# A nanobody against a Bacteroidota nucleotidyl transferase domain

The target was a polymerase nucleotidyl transferase domain-containing protein from an unclassified Bacteroidota bacterium, possibly just one domain of it.

Target sequence: MLNKQKIFQILLSNNENLKEFGIKKIGLFGSFTRNEQTTNSDIDFLIEFLPGRKTFDNYMDLYFYLKTLFNKEIDLKTVKSLPLNRNFTKTVLNEVEYATL

The binder was a 124-residue nanobody, numbered here sequentially along its chain rather than by an antibody scheme.

Starting design: QVQLQESGGGLEQAGDSLRLSCAASGLRGNIGIMGWFRQAPGKEREFVAYIILVNSNTYYTNSVKGRFTISRDNAKNTVYLQMNSLKPEDTAVYYCARSRSANLARILTGPYYWGQGTQVTVSS

The site lay on the target's helices, one stretch presenting Asn14, Asn17, Glu20 and Phe21, another Asp57, Met60, Asp61, Phe64, Tyr65, Thr68 and Leu69. Every structure and binding outcome here was a prediction from a modelled interface, not a measurement. Each mutant was made from, and compared with, the working design, meaning the best so far.

## 1. R106K

R106K, in CDR3, left the modelled interaction essentially unchanged. The binder's Arg106 had only grazed the target's Asp57, and lysine kept the positive charge but found no lasting partner. The substitution was not kept.

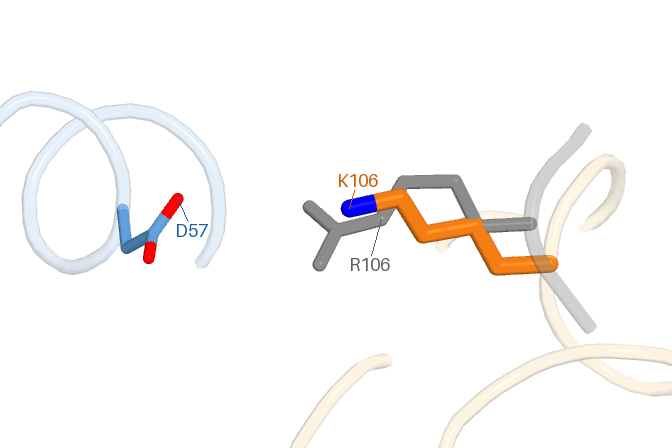
R106K near Asp57, with the old side chain in gray, the new one in orange and target residues in blue. Throughout, dashed lines are the polar contacts of just the one model drawn; only those that persist from model to model count as bonds in the text.

## 2. N103K

With N103K in CDR3, the modelled interaction became much weaker. The binder's Asn103 had rested against the target's Phe64, whereas the mutant could not be docked reliably. A long, charged side chain may have been a poor neighbor for that ring.

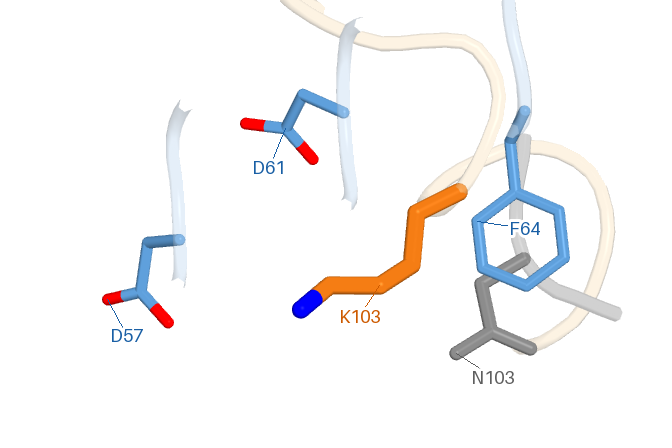
N103K with the target's Asp57, Asp61 and Phe64.

## 3. I31L

The CDR1 substitution I31L was computed to be unfavorable. The binder's Ile31 had nestled against the target's Asn17, Glu20 and Phe21, and with leucine the placement became uncertain. These residues are equally large and both hydrophobic but branch differently, so shape probably mattered.

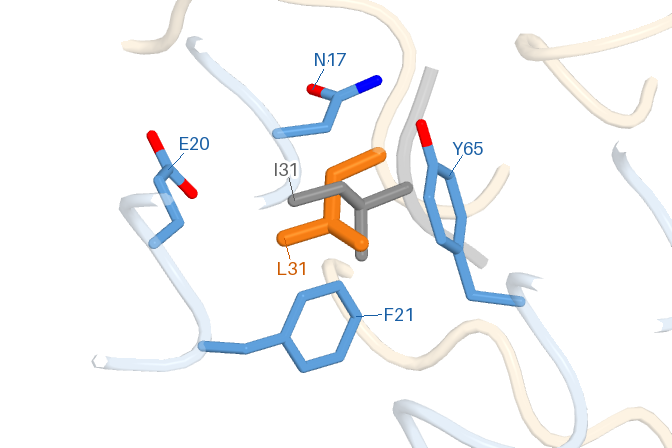
I31L with the target's Asn17, Glu20, Phe21 and Tyr65.

## 4. R28N

R28N, in CDR1, made no appreciable difference to the modelled interaction. The binder's Arg28 had lain against the target's Glu16 and Glu20, forming a salt bridge with the latter. Asparagine merely brushed these and Asn17, suggesting that the bridge contributed little. The working design kept arginine.

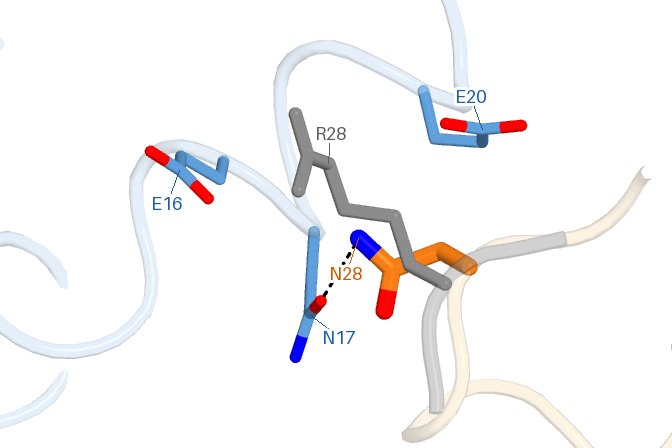
R28N with the target's Glu16, Asn17 and Glu20.

## 5. N30D

N30D, also in CDR1, made the modelled interaction stronger. The binder's Asn30 had made glancing contact with the target's Asn17 and Tyr65, while Asp30 formed a backbone hydrogen bond to Asn17. Since that bond involved the main chain, aspartate may have helped by settling the loop rather than through its charge. Although the binder's Arg28 stopped packing against Glu20, this mutant became the working design.

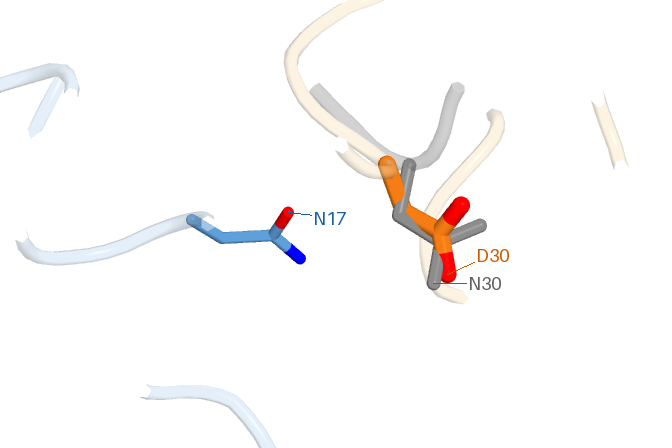
N30D beside the target's Asn17.

## 6. D30R, V54I and R106Y

Combining D30R in CDR1, V54I in CDR2 and R106Y in CDR3 was computed to be strongly unfavorable. The binder's Asp30 had bonded to the target's Asn17, Val54 had sat against Tyr65, Thr68 and Leu69, and Arg106 had skimmed Asp61. No dependable complex emerged. Charge reversal, crowding or the lost positive charge could each have been responsible.

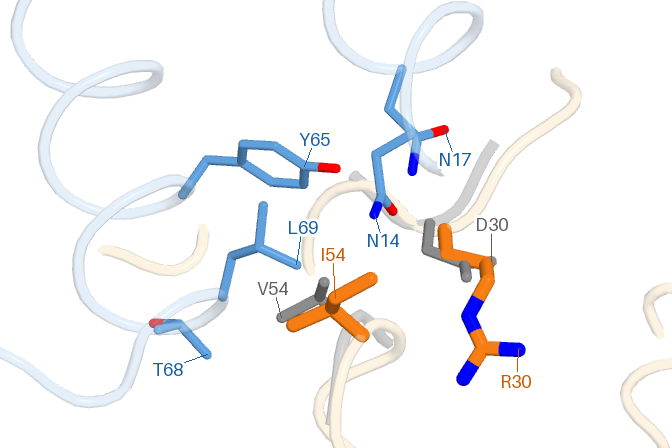
V54I and D30R with the target's Asn14, Asn17, Tyr65, Thr68 and Leu69.

## 7. N103V

The modelled interaction weakened sharply with N103V in CDR3. The binder's Asn103 had leaned on the target's Phe64, and the mutant had no convincing placement. Valine ordinarily suits an aromatic neighbor, so the contacts did not explain this result.

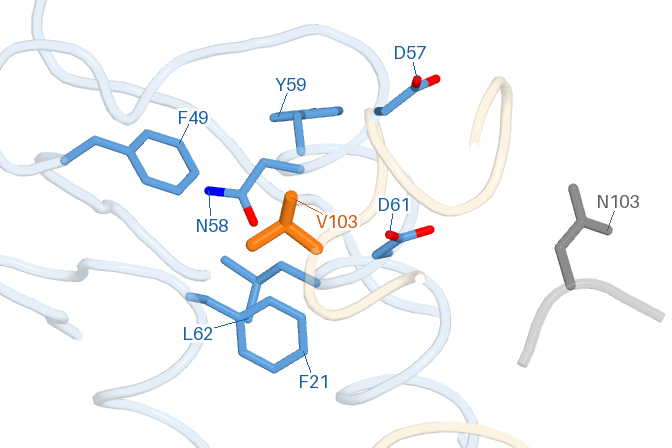
N103V overlaid on the earlier design's pose, with target residues including Phe21, Asp57 and Asp61.

## 8. A102L and R106K

A102L and R106K, both in CDR3, together strengthened the modelled interaction. Where the binder's Ala102 had scarcely reached the target's Phe64 and Thr68, the larger leucine packed against them. Lys106 formed salt bridges with the target's Asp57 and Asp61, replacing arginine's faint contact with Asp61. Elsewhere, the binder's Ser101 gained a hydrogen bond to Asp61, Arg28 packed against Glu20 again, and Val54 lost its packing on Thr68.

Fuller hydrophobic contact and charge pairing could both have helped. R106K alone had been neutral, but in an earlier background, so the credit could not be divided. Both substitutions entered the working design.

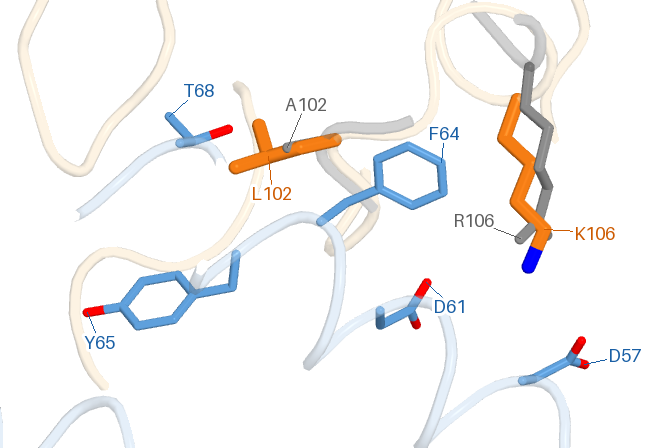
A102L and R106K with the target's Asp57, Asp61, Phe64, Tyr65 and Thr68.

## 9. L104E

L104E, in CDR3, was computed to be highly unfavorable. The binder's Leu104 had no persistent contact with the target, yet the mutant could not be placed with confidence. Lost contacts therefore offered no explanation, though glutamate might have disturbed the loop or been repelled by the target's acidic residues.

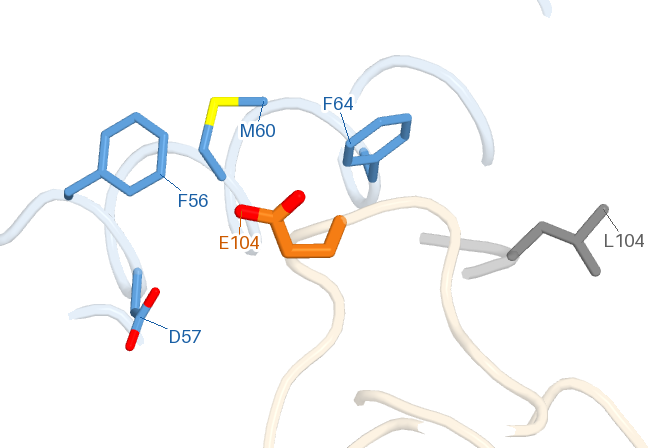
L104E overlaid on the earlier design's pose, with the target's Phe56, Asp57, Met60 and Phe64.

## 10. R28N and N103V

Pairing R28N in CDR1 with N103V in CDR3 left the modelled interaction far weaker. The binder's Arg28 had packed against the target's Glu20, and Asn103 against Phe64, but the mutant's orientation was unresolved. The earlier single substitutions pointed toward N103V as the likelier cause.

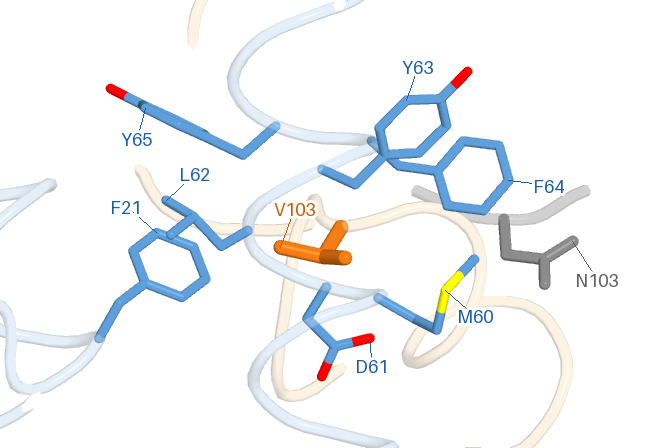
N103V overlaid on the earlier design's pose, with target residues including Met60, Asp61, Phe64 and Tyr65.

## 11. G29L, D30Y and R100H

G29L and D30Y in CDR1, with R100H in CDR3, greatly weakened the modelled interaction. The binder's Gly29 had grazed the target's Asn17, to which Asp30 was hydrogen-bonded. Arg100, despite lying near the target's like-charged Arg53, had packed on Phe21, hydrogen-bonded to Asn58 and formed a salt bridge with Asp61.

No reliable arrangement was found for the mutant. Histidine, shorter and mostly neutral, probably could not replace that arginine, but the added bulk in CDR1 was also a plausible cause.

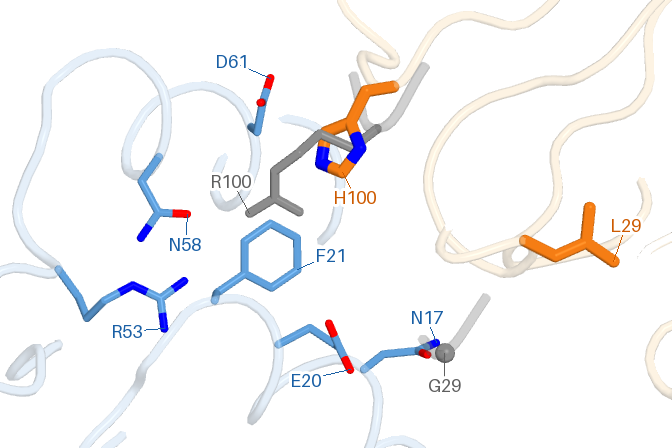
R100H and G29L with the target's Asn17, Glu20, Phe21, Arg53, Asn58 and Asp61.

## 12. N103V

N103V alone, now in the design carrying Leu102 and Lys106, was again computed to be strongly unfavorable. The binder's Asn103 had still rested on the target's Phe64, and valine again left the docking uncertain. The neighboring CDR3 changes had evidently not been enough to accommodate it.

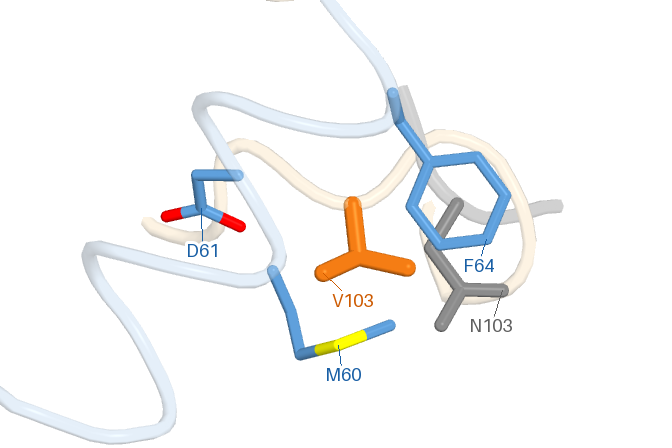
N103V overlaid on the earlier design's pose, with the target's Met60, Asp61 and Phe64.

## 13. N103V, A105E and L108R

When N103V came with A105E and L108R, all in CDR3, the modelled interaction grew stronger. The binder's Val103 packed against the target's Met60 as well as Phe64, extending the hydrophobic contact. Positions 105 and 108 made no sustained target contact before or after. The binder's Arg100 gained a salt bridge with Glu20 and no longer lay near the repelling Arg53, while Lys106 lost its bridge to Asp57 but kept Asp61.

Since valine alone had been unfavorable in the same background, one or both companion substitutions apparently mattered, perhaps by reshaping the loop. All three were carried into the working design.

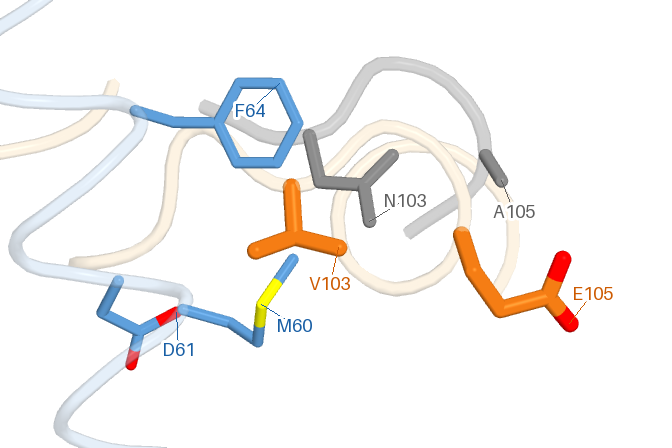
N103V and A105E with the target's Met60, Asp61 and Phe64.

## 14. I31R

I31R, in CDR1, produced a much weaker modelled interaction. The binder's Ile31 had fitted against the target's Asn17, Phe21 and Tyr65, and the arginine mutant lacked a credible docked position. Together with I31L, this suggested that the partly aromatic surface preferred isoleucine's particular nonpolar shape.

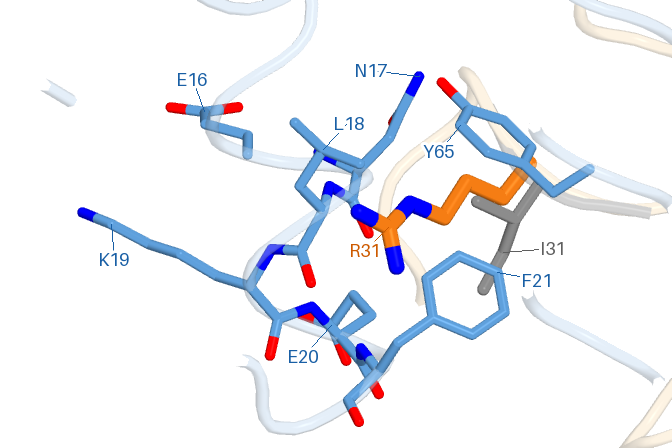
I31R overlaid on the earlier design's pose, with target residues including Asn17, Glu20, Phe21 and Tyr65.

## 15. G29S, S99G and K106Y

G29S in CDR1, with S99G and K106Y in CDR3, was computed to be very unfavorable. The binder's Gly29 had only brushed the target's Asn17 and Ser99 had no stable contact, but Lys106 had formed a salt bridge with Asp61. The mutant's placement was unreliable. Tyrosine could not supply that charge, although exchanging glycines may also have altered loop flexibility.

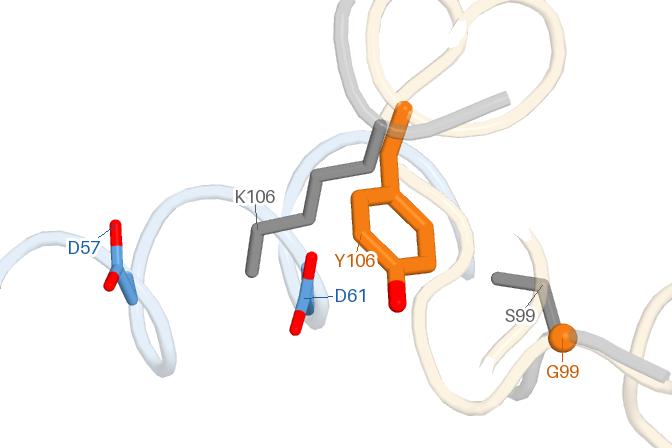
K106Y and S99G overlaid on the earlier design's pose, with the target's Asp57 and Asp61.

## 16. S101N, L102N and V103P

The modelled interaction became far weaker with S101N, L102N and V103P in CDR3. The binder's Ser101 had hydrogen-bonded to the target's Asp61, Leu102 had covered Phe64 and Thr68, and Val103 had met Met60 and Phe64. No trustworthy complex remained. Polar asparagine in place of leucine and proline's backbone constraint were both plausible causes, but neither was isolated.

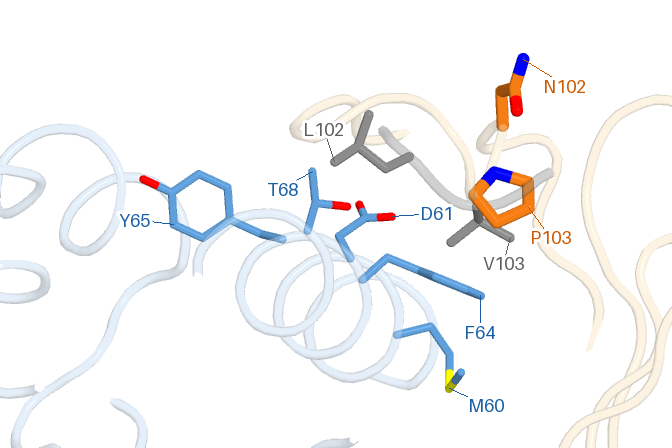
V103P and L102N with the target's Met60, Asp61, Phe64, Tyr65 and Thr68.

## The final design and what the target favored

The best design was mutant 13, carrying N30D, A102L, N103V, A105E, R106K and L108R. Its modelled interaction was far stronger than the starting design's, though the predicted interface was only moderately confident.

Final design: QVQLQESGGGLEQAGDSLRLSCAASGLRGDIGIMGWFRQAPGKEREFVAYIILVNSNTYYTNSVKGRFTISRDNAKNTVYLQMNSLKPEDTAVYYCARSRSLVLEKIRTGPYYWGQGTQVTVSS

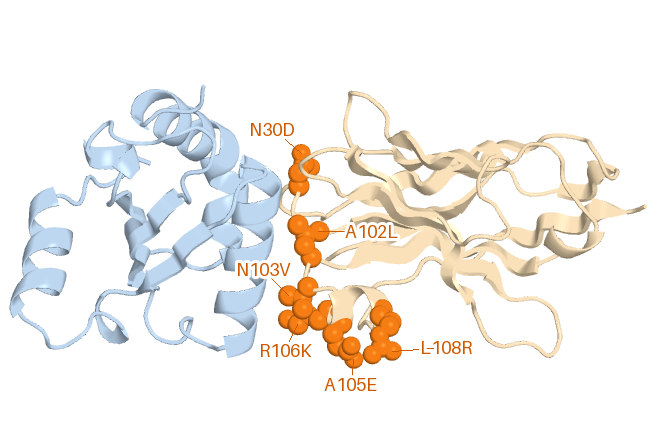
The whole final complex, with the target pale blue, the binder pale orange and side chains that differ from the start as orange spheres.

The predictions favored compact hydrophobic side chains over the target's nonpolar surface: the binder's Ile31 on Phe21 and Tyr65, Val54 on Tyr65, Leu102 on Phe64 and Thr68, and Val103 on Met60 and Phe64. That last valine was favored only in company with Glu105 and Arg108.

Around this core, the predictions favored aspartate at binder position 30, with its backbone bond to the target's Asn17, and partners for the target's acidic residues: Ser101 and positively charged Lys106 for Asp61, and Arg100 for Glu20. Arg28 also paired with Glu20 but had appeared replaceable in the starting design.

They argued against leucine or arginine at binder position 31, lysine or an unaccompanied valine at 103, and glutamate at 104. Larger residues at 29 and 30, histidine at 100, tyrosine at 106 and the asparagine and proline changes at 101–103 were disfavored only within combinations, so their individual effects remained uncertain.